# Changes to a minibinder against a pyridoxamine 5'-phosphate oxidase family protein

The target is a pyridoxamine 5'-phosphate oxidase family protein from Streptacidiphilus, or possibly one domain of it.

Target sequence: MTTLPAQHLDRADALDLLATARTGRVIYTVAAMPAVWPSFFQVAPDGGVLLRTPAGSEPARAVGGTLVAFEADRLDDDGGGWCVTLLGRAVVSAGDGATGAVEIHILPEAVHGRLFPALADG

Starting binder sequence: SSKAILKWLKEQFEEMLEDGEEEAVEVMKRFMDDVRKVSKMSKEEFREEYEKIYGKELTDEEVDEMYEESLENQEEYDEAFEELIELAKKR

Computed backbone of the complex, before any changes:
């Protein structure tokens, strides 16, 4: 399989693509030990990532006040698609107490997006 | 593996710097501040922090292995990111 070079997206285009996805993954560290947590999310009005997770979950306990990454992508069967990575400080706040969830808001401090062209027959 | 995730993170910062992302240096410095906290932890402080976050008890062997890995990860980040920060200063 041959990979083709990805095309860089500017910030506005990357955030527009991010808003079309419904799931992604939080990448964070605990004492320099990296972890990955999949989640549904929405793009917040500031362009950041807003997600909900159980209050006792690993990210709910670990990420507050730290810098984390969030990644979402779409890959089509032909290898084409896109990938957006957003890095920023995570703010954890109480959600609706009836659900037992917290909200995690990842600020859009740095945003990096790439387009992938379809793979050539090989 | 944790080494693959760390490599992926380093690549994200490097690409942001190459693309001229204005916030990349500041974001990278804040990330390194978070990571460097591990160099100030004793093994028992590491155990307490990890058990608090993951909600489970670790064996002595698990703590030994994970503490060693965490210090190795922090060292790898230090080496890679200091190089990237110095390159960004010379622009």
């Amino acid at each position: 399989m041959t990979t083709l070079p990805a095309q860089h997206l500017d910030r506005a285009d990357a955030l527009d693509l991010l808003a079309t996805a419904r799931t992604g993954r939080v990448i964070y560290t605990v004492a320099a030990m990296p972890a990955v947590w999949p989640s549904f999310f929405q793009v917040a009005p500031d362009g950041g990532v807003l997600l909900r997770t159980p209050a006792g979950s690993e990210p709910a306990r670990a990420v507050g006040g730290t810098l984390v990454a969030f990644e979402a992508d779409r890959l089509d069967d032909d290898g084409g698609g896109w990938c957006v990575t957003l890095l920023g400080r995570a703010v954890v706040s109480a959600g609706d107490g009836a659900t037992g969830a917290v909200e995690i808001h990842i600020l859009p401090e740095a945003v990096h997006g790439r387009l992938f062209p379809a793979l050539a027959d090989g | 593996s944790s080494k693959a995730i760390l490599k992926w993170l380093k690549e994200q910062f490097e690409e942001m710097l190459e693309d001229g992302e204005e916030e990349a240096v500041e974001v990278m410095k804040r990330f390194m501040d978070d990571v460097r906290k591990v160099s100030k932890m004793s093994k028992e402080e590491f155990r307490e922090e990890y058990e608090k976050i993951y909600g489970k008890e670790l064996t002595d062997e698990e703590v030994d292995e994970m503490y060693e890995e965490s210090l190795e990860n922090q060292e790898e980040y230090d080496e890679a990111f200091e190089e990237l920060i110095e390159l960004a200063k010379k622009r």

All structures and binding outcomes described here come from computation, and none has been measured.

(1) The first mutant changes the binder from E to L at position 23 and from S to Y at position 70. Predicted affinity decreases sharply, so the starting design remains the incumbent, the design on which the next mutant is built. Leucine lies against target E109, as glutamate did. The tyrosine settles on target A32, while binder N73 loses its packing and backbone hydrogen bond there. The ring may be crowding its neighbour off this target loop.

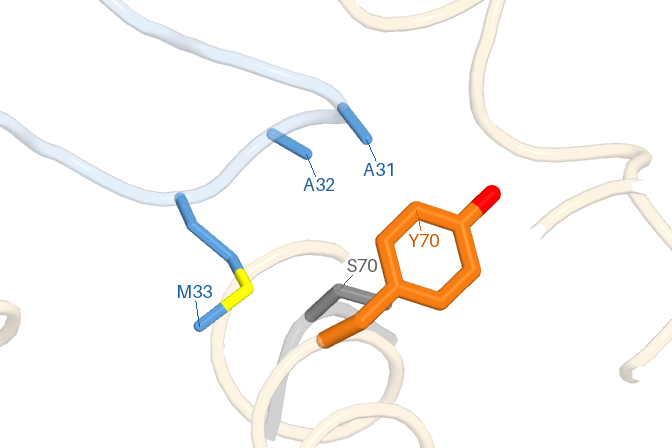
S to Y at binder position 70 beside target A31, A32 and M33, with the old side chain gray, the new one orange and target residues blue. In every panel, a dashed line is a polar contact in that particular model; only those that persist from model to model count as bonds in the text.

(2) With V to R at position 27 and D to S at position 34, predicted affinity decreases greatly. Arginine forms a salt bridge with target E109 but gives up valine's contact with target L67 and L87. Serine keeps neither aspartate's packing against target T66 nor its hydrogen bond to the L67 backbone. The new charge pair seems a poor exchange for close contact with the target's strands.

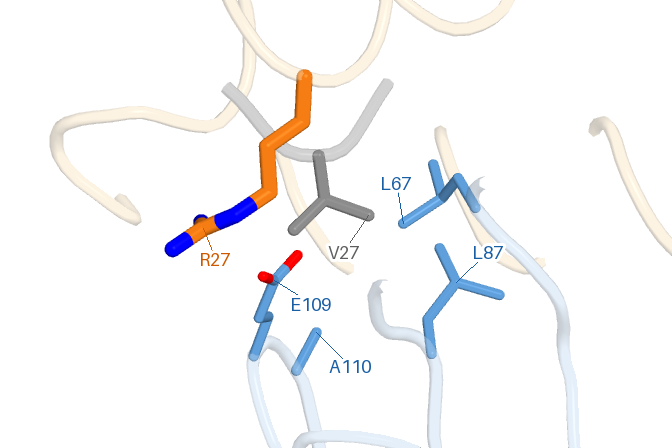
V to R at binder position 27, with target L67, L87, E109 and A110.

(3) Changing E to L at position 15 and D to R at position 19 leaves predicted affinity about level, and the incumbent stays. Leucine rests against target H112 and R114 without glutamate's hydrogen bond and salt bridge. Arginine trades aspartate's hydrogen bonds to target H8 and H112 for a bond to the backbone of target L9, while lying against both histidines. Gains and losses may cancel.

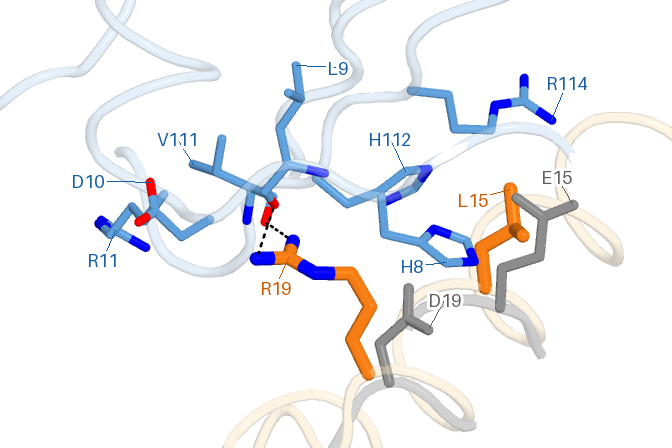
E to L at binder position 15 and D to R at position 19, near target H8, L9, H112 and R114.

(4) The same sites take E to K at position 15 and D to P at position 19. Predicted affinity decreases. Lysine puts a positive charge beside target R114, where glutamate offered a complementary one. Proline loses the hydrogen bonds to target H8 and H112 and, lacking a backbone NH, may also disturb the end of the binder's first helix.

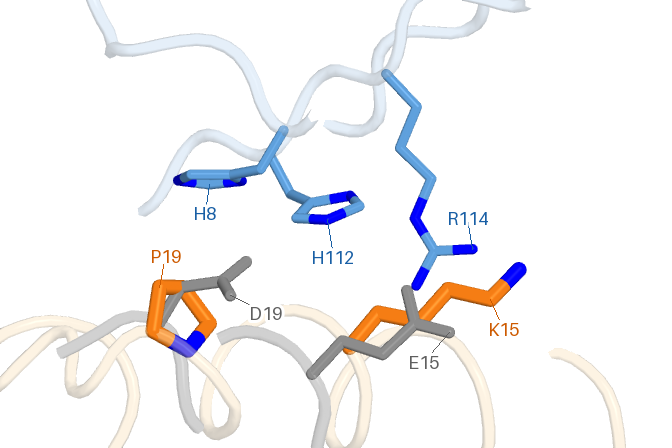
E to K at binder position 15 and D to P at position 19, with target H8, H112 and R114.

(5) V to K at position 27, together with K to E at position 52, decreases predicted affinity. Binder residue 52 bonds to target R61 through its own backbone, and that bond survives the charge reversal. Binder K27 still meets target E109 but leaves L67 and L87. As with arginine, the likely cost is replacing a compact nonpolar group beside these target leucines.

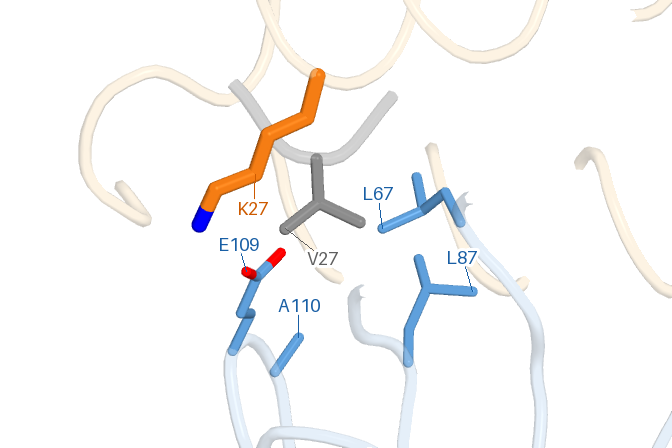
V to K at binder position 27, among target L67, L87, E109 and A110.

(6) This mutant carries L to M at position 9 and F to L at position 13, and its predicted affinity decreases steeply. The contacts do little to explain why. Binder residue 9 only grazes the target in either form, and leucine at 13 meets target L87 as phenylalanine did. The original side chains may fill space or support the binder's fold better.

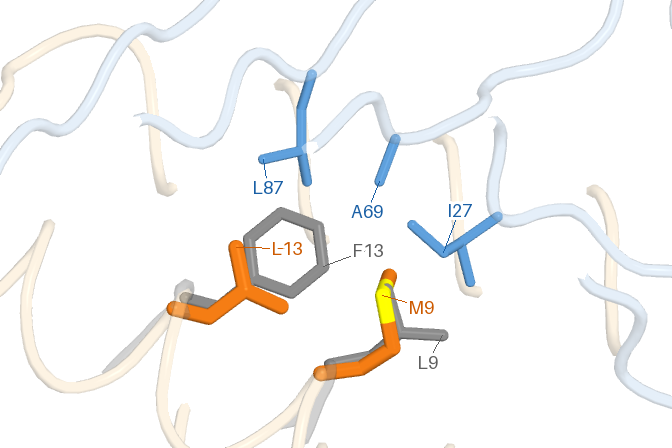
L to M at binder position 9 and F to L at position 13, with target I27, A69 and L87.

(7) After L to Y at position 6 and E to N at position 23, predicted affinity is essentially unchanged, and neither change is kept. Leucine had no lasting contact, whereas tyrosine reaches target T29, A32 and P34 and bonds to the A32 backbone. Asparagine adds a hydrogen bond to the backbone of target E109. Binder E69 leaves target M33, which may offset some of the gain.

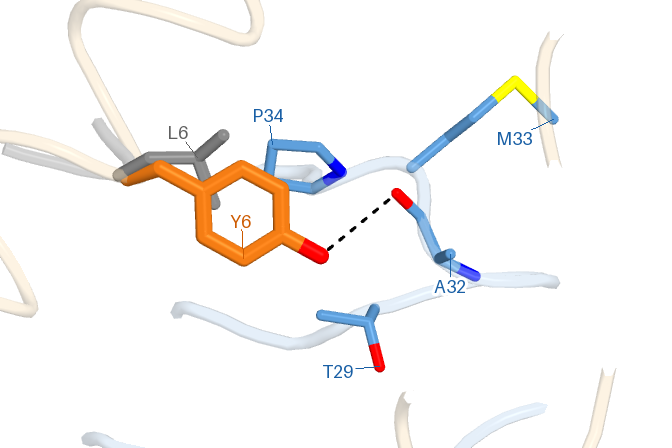
L to Y at binder position 6, beside target T29, A32, M33 and P34.

(8) F to R at position 13 and E to K at position 23 bring a large decrease in predicted affinity. Arginine loses the aromatic ring's contact with target L87, and lysine only brushes target E109 despite its opposite charge. Binder W8 also comes away from target A69 and T85. A charge at position 13 plausibly unsettles the way the first helix lies across the strands.

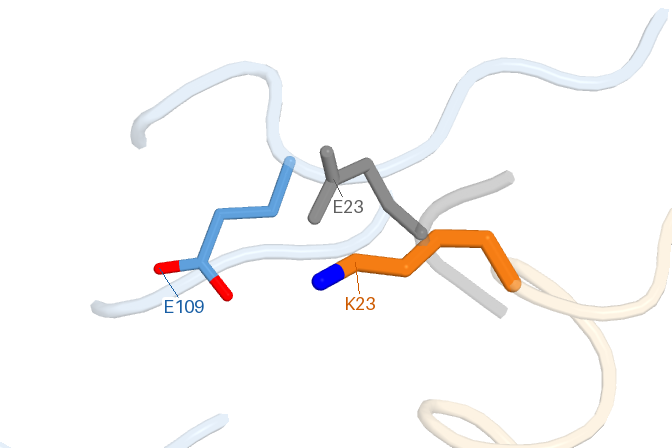
E to K at binder position 23, next to target E109.

(9) With D to V at position 34 and N to M at position 73, predicted affinity holds roughly steady, and the incumbent is retained. Valine stays against target T66, and methionine spreads along target A32, M33 and P34. Hydrogen bonds to the backbones of target L67 and A32 disappear. Added nonpolar contact may compensate, which suggests that neither bond is indispensable.

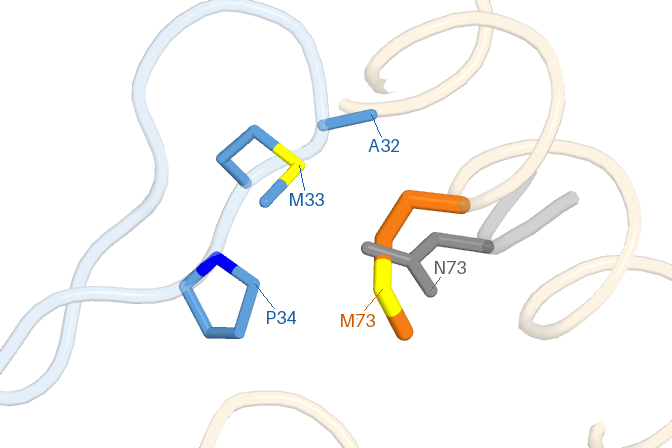
N to M at binder position 73, with target A32, M33 and P34.

(10) The changes are V to Y at position 27 and F to Y at position 31. Predicted affinity decreases greatly. The binder cannot be placed reliably, so its new contacts are unknown. In the incumbent, these residues flank target L67, with valine also on target L87 and E109 and phenylalanine on target T29. Extra bulk and hydroxyl groups may fit this largely nonpolar patch poorly.

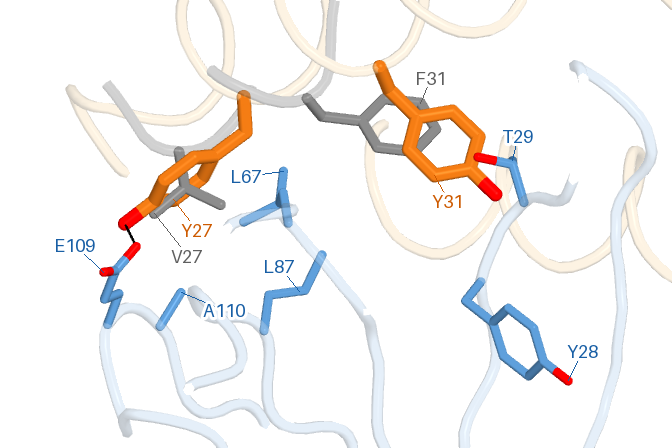
V to Y at binder position 27 and F to Y at position 31, with target T29, L67, L87 and E109.

(11) The changes are E to A at position 15 and R to K at position 30. Predicted affinity increases, and this mutant becomes the incumbent. Alanine gives up glutamate's bonds to target H112 and R114, but binder D19 takes over the salt bridge to R114, and binder E21 replaces D19 in bonding to target H8. Lysine keeps the salt bridge to target E109, gains contact with target L67 and avoids arginine's close approach to target R89. Less repulsion is a plausible benefit, though the effects of the two changes cannot be separated.

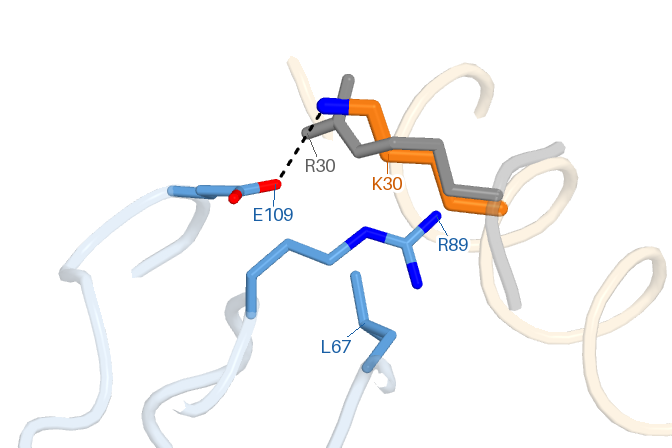
R to K at binder position 30, with target L67, R89 and E109.

(12) On the new incumbent, M to Q at position 16 and Y to R at position 54 decrease predicted affinity. Glutamine touches target L87, A110 and H112 as methionine did, but brings a polar amide to a mostly nonpolar site. Arginine loses tyrosine's packing against target V30 and only skims target E58 and R61. Either change could weaken hydrophobic contact.

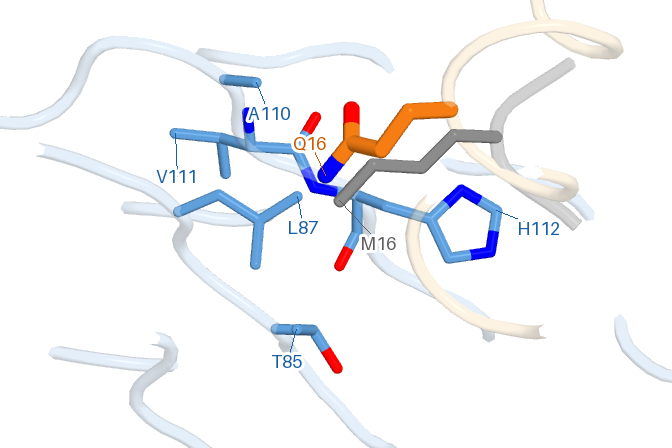
M to Q at binder position 16, near target L87, A110 and H112.

(13) With Q to T at position 12 and K to E at position 89, predicted affinity increases, and both changes pass into the incumbent. Glutamine hydrogen-bonded to target T85, whereas the shorter, branched threonine rests against it. Binder I5 gains target A35, binder E18 pairs with target R114, and binder E21 reaches target H112, suggesting that the first helix seats better, although some packing is lost elsewhere. Binder residue 89 has no stable contact in either form, but its charge could contribute indirectly.

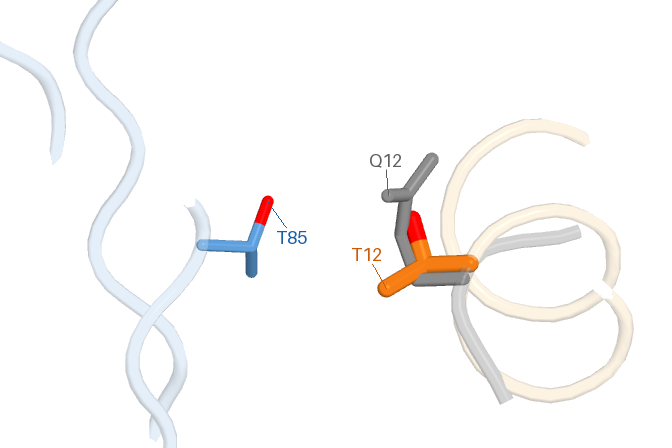
Q to T at binder position 12, beside target T85.

(14) M to R at position 16 is combined with F to Y at position 46, and predicted affinity decreases sharply. The modelled complex is too uncertain for new contacts to be read. Methionine lay against target L87 and H112, and phenylalanine against target A31. Burying a charge at the first site or a hydroxyl at the second could be costly.

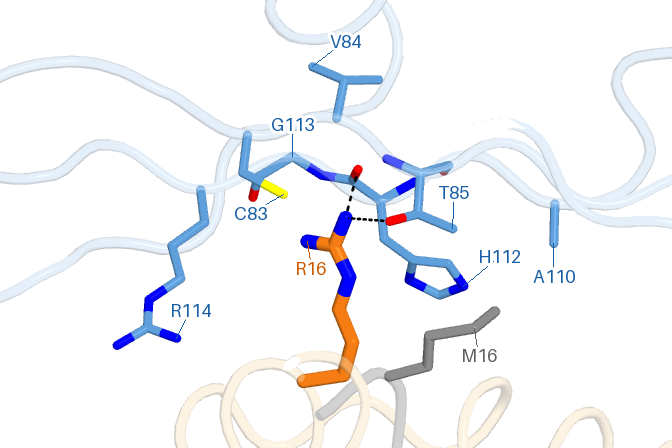
M to R at binder position 16, with target T85, A110, H112 and R114.

(15) For E to K at position 18 with V to I at position 38, predicted affinity decreases. The charge reversal removes the salt bridge to target R114. Isoleucine stays on target A31, but binder E69 parts from target M33 and binder N73 loses its bond to the backbone of target A32. The lost charge pair, a shift caused by the larger side chain, or both may be responsible.

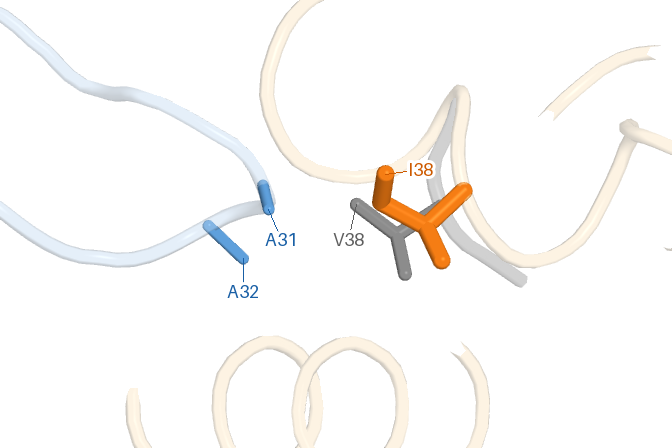
V to I at binder position 38, next to target A31 and A32.

(16) E to M at position 21 and K to A at position 30 make little difference to predicted affinity, and the incumbent stands. Methionine remains against target H112 but drops the hydrogen bond to target H8. Alanine loses the salt bridge to target E109 and scarcely reaches target L67, while binder V27 regains target L87. A positive charge at position 30 thus appears dispensable, at least in this pairing.

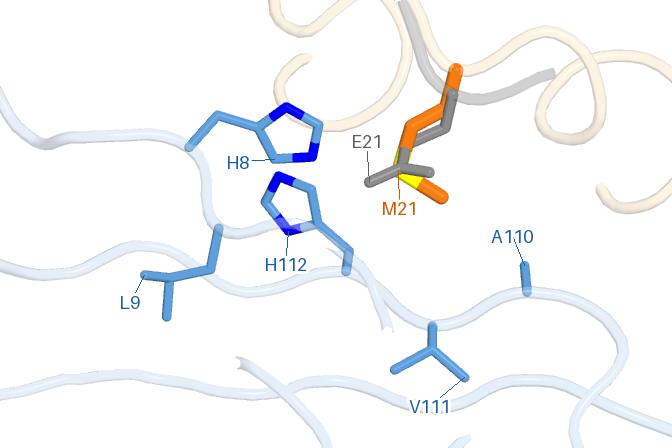
E to M at binder position 21, near target H8, V111 and H112.

(17) This mutant has E to Y at position 21 and F to Y at position 46, and shows a large decrease in predicted affinity. Binder Y21 replaces the hydrogen bond to target H8 with packing against target H8, V111 and H112 and bonds to the backbones of target L9 and V111. However, binder E18 and D19 both lose their salt bridges to target R114, perhaps displaced by the ring. Binder Y46 still meets target A31, but it also appears in mutant 14, so its hydroxyl may share the blame.

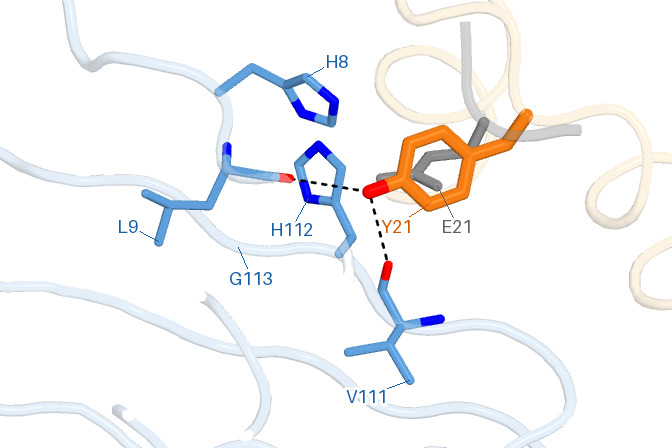
E to Y at binder position 21, with target H8, L9, V111 and H112.

(18) When E to Q at position 21 accompanies E to Q at position 23, predicted affinity decreases steeply. Binder Q21 bonds to the backbone of target V111 in place of the contacts with target H8 and H112. Binder Q23 keeps target E109 but loses A110. Again binder E18 and D19 separate from target R114, suggesting that even changes of similar size can disturb the neighbouring charge pairs.

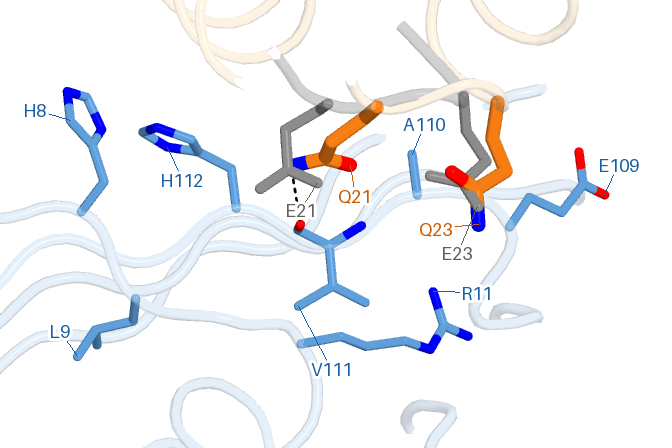
E to Q at binder positions 21 and 23, near target H8, E109, A110, V111 and H112.

(19) A to S at position 15 and D to E at position 19 lead to a decrease in predicted affinity. Serine gains a hydrogen bond to target H112, which alanine hardly reached. Glutamate keeps only the contact with target H8, losing aspartate's bonds to target H112 and R114, and binder E18 also loses its salt bridge. Since the charge is conserved, the cost probably lies in geometry.

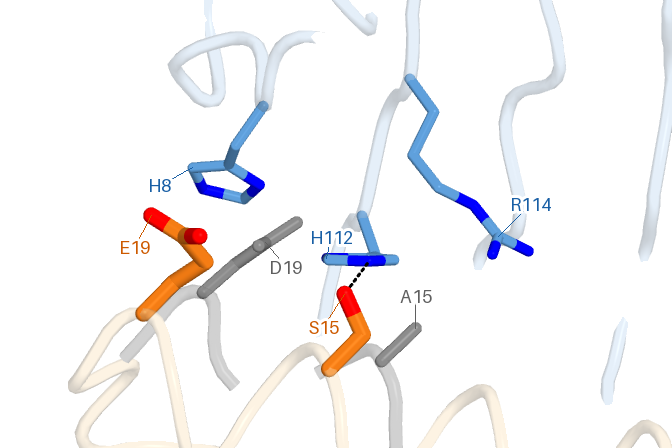
A to S at binder position 15 and D to E at position 19, with target H8, H112 and R114.

The best design overall is mutant 13, whose predicted affinity is greatly increased over the start. It carries Q to T at position 12, E to A at position 15, R to K at position 30 and K to E at position 89, and its interface is modelled with confidence.

Final binder sequence: SSKAILKWLKETFEAMLEDGEEEAVEVMKKFMDDVRKVSKMSKEEFREEYEKIYGKELTDEEVDEMYEESLENQEEYDEAFEELIELAEKR

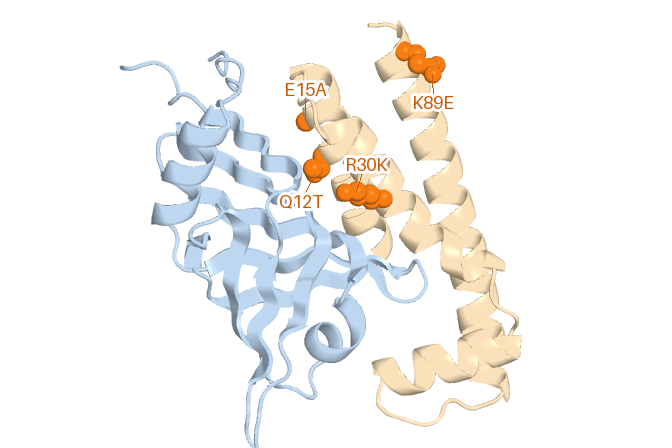
The whole final complex, with the target pale blue, the binder pale orange and side chains that differ from the start as orange spheres.

The predictions favor a binder that covers the target's strands, around I27, L67, A69, T85 and L87, with mostly nonpolar side chains. Binder W8, L9, F13, M16 and F31 provide that cover, with V27 alongside. The preferred residues are phenylalanine at 13, methionine at 16 and compact valine at 27. Binder I5, V38 and F46 extend the nonpolar contact along target A31 to V36. Threonine at 12, alanine at 15 and lysine at 30 belong to the favored combination, though each arrives with a second change and none can be credited alone.

Beside target H8, H112 and R114, the predictions favor the acidic set of binder E18, D19 and E21. Once E18 and D19 both pair with target R114, every mutant that breaks either pairing has lower predicted affinity, although methionine is tolerated at 21. The changes to avoid, judging from paired mutants, are positive charge at binder positions 13, 16, 18 and 27, and tyrosine at 27, 31 or 46. Extra contacts elsewhere do not reliably increase predicted affinity, least of all when the central packing or the salt bridges to target R114 are lost in exchange.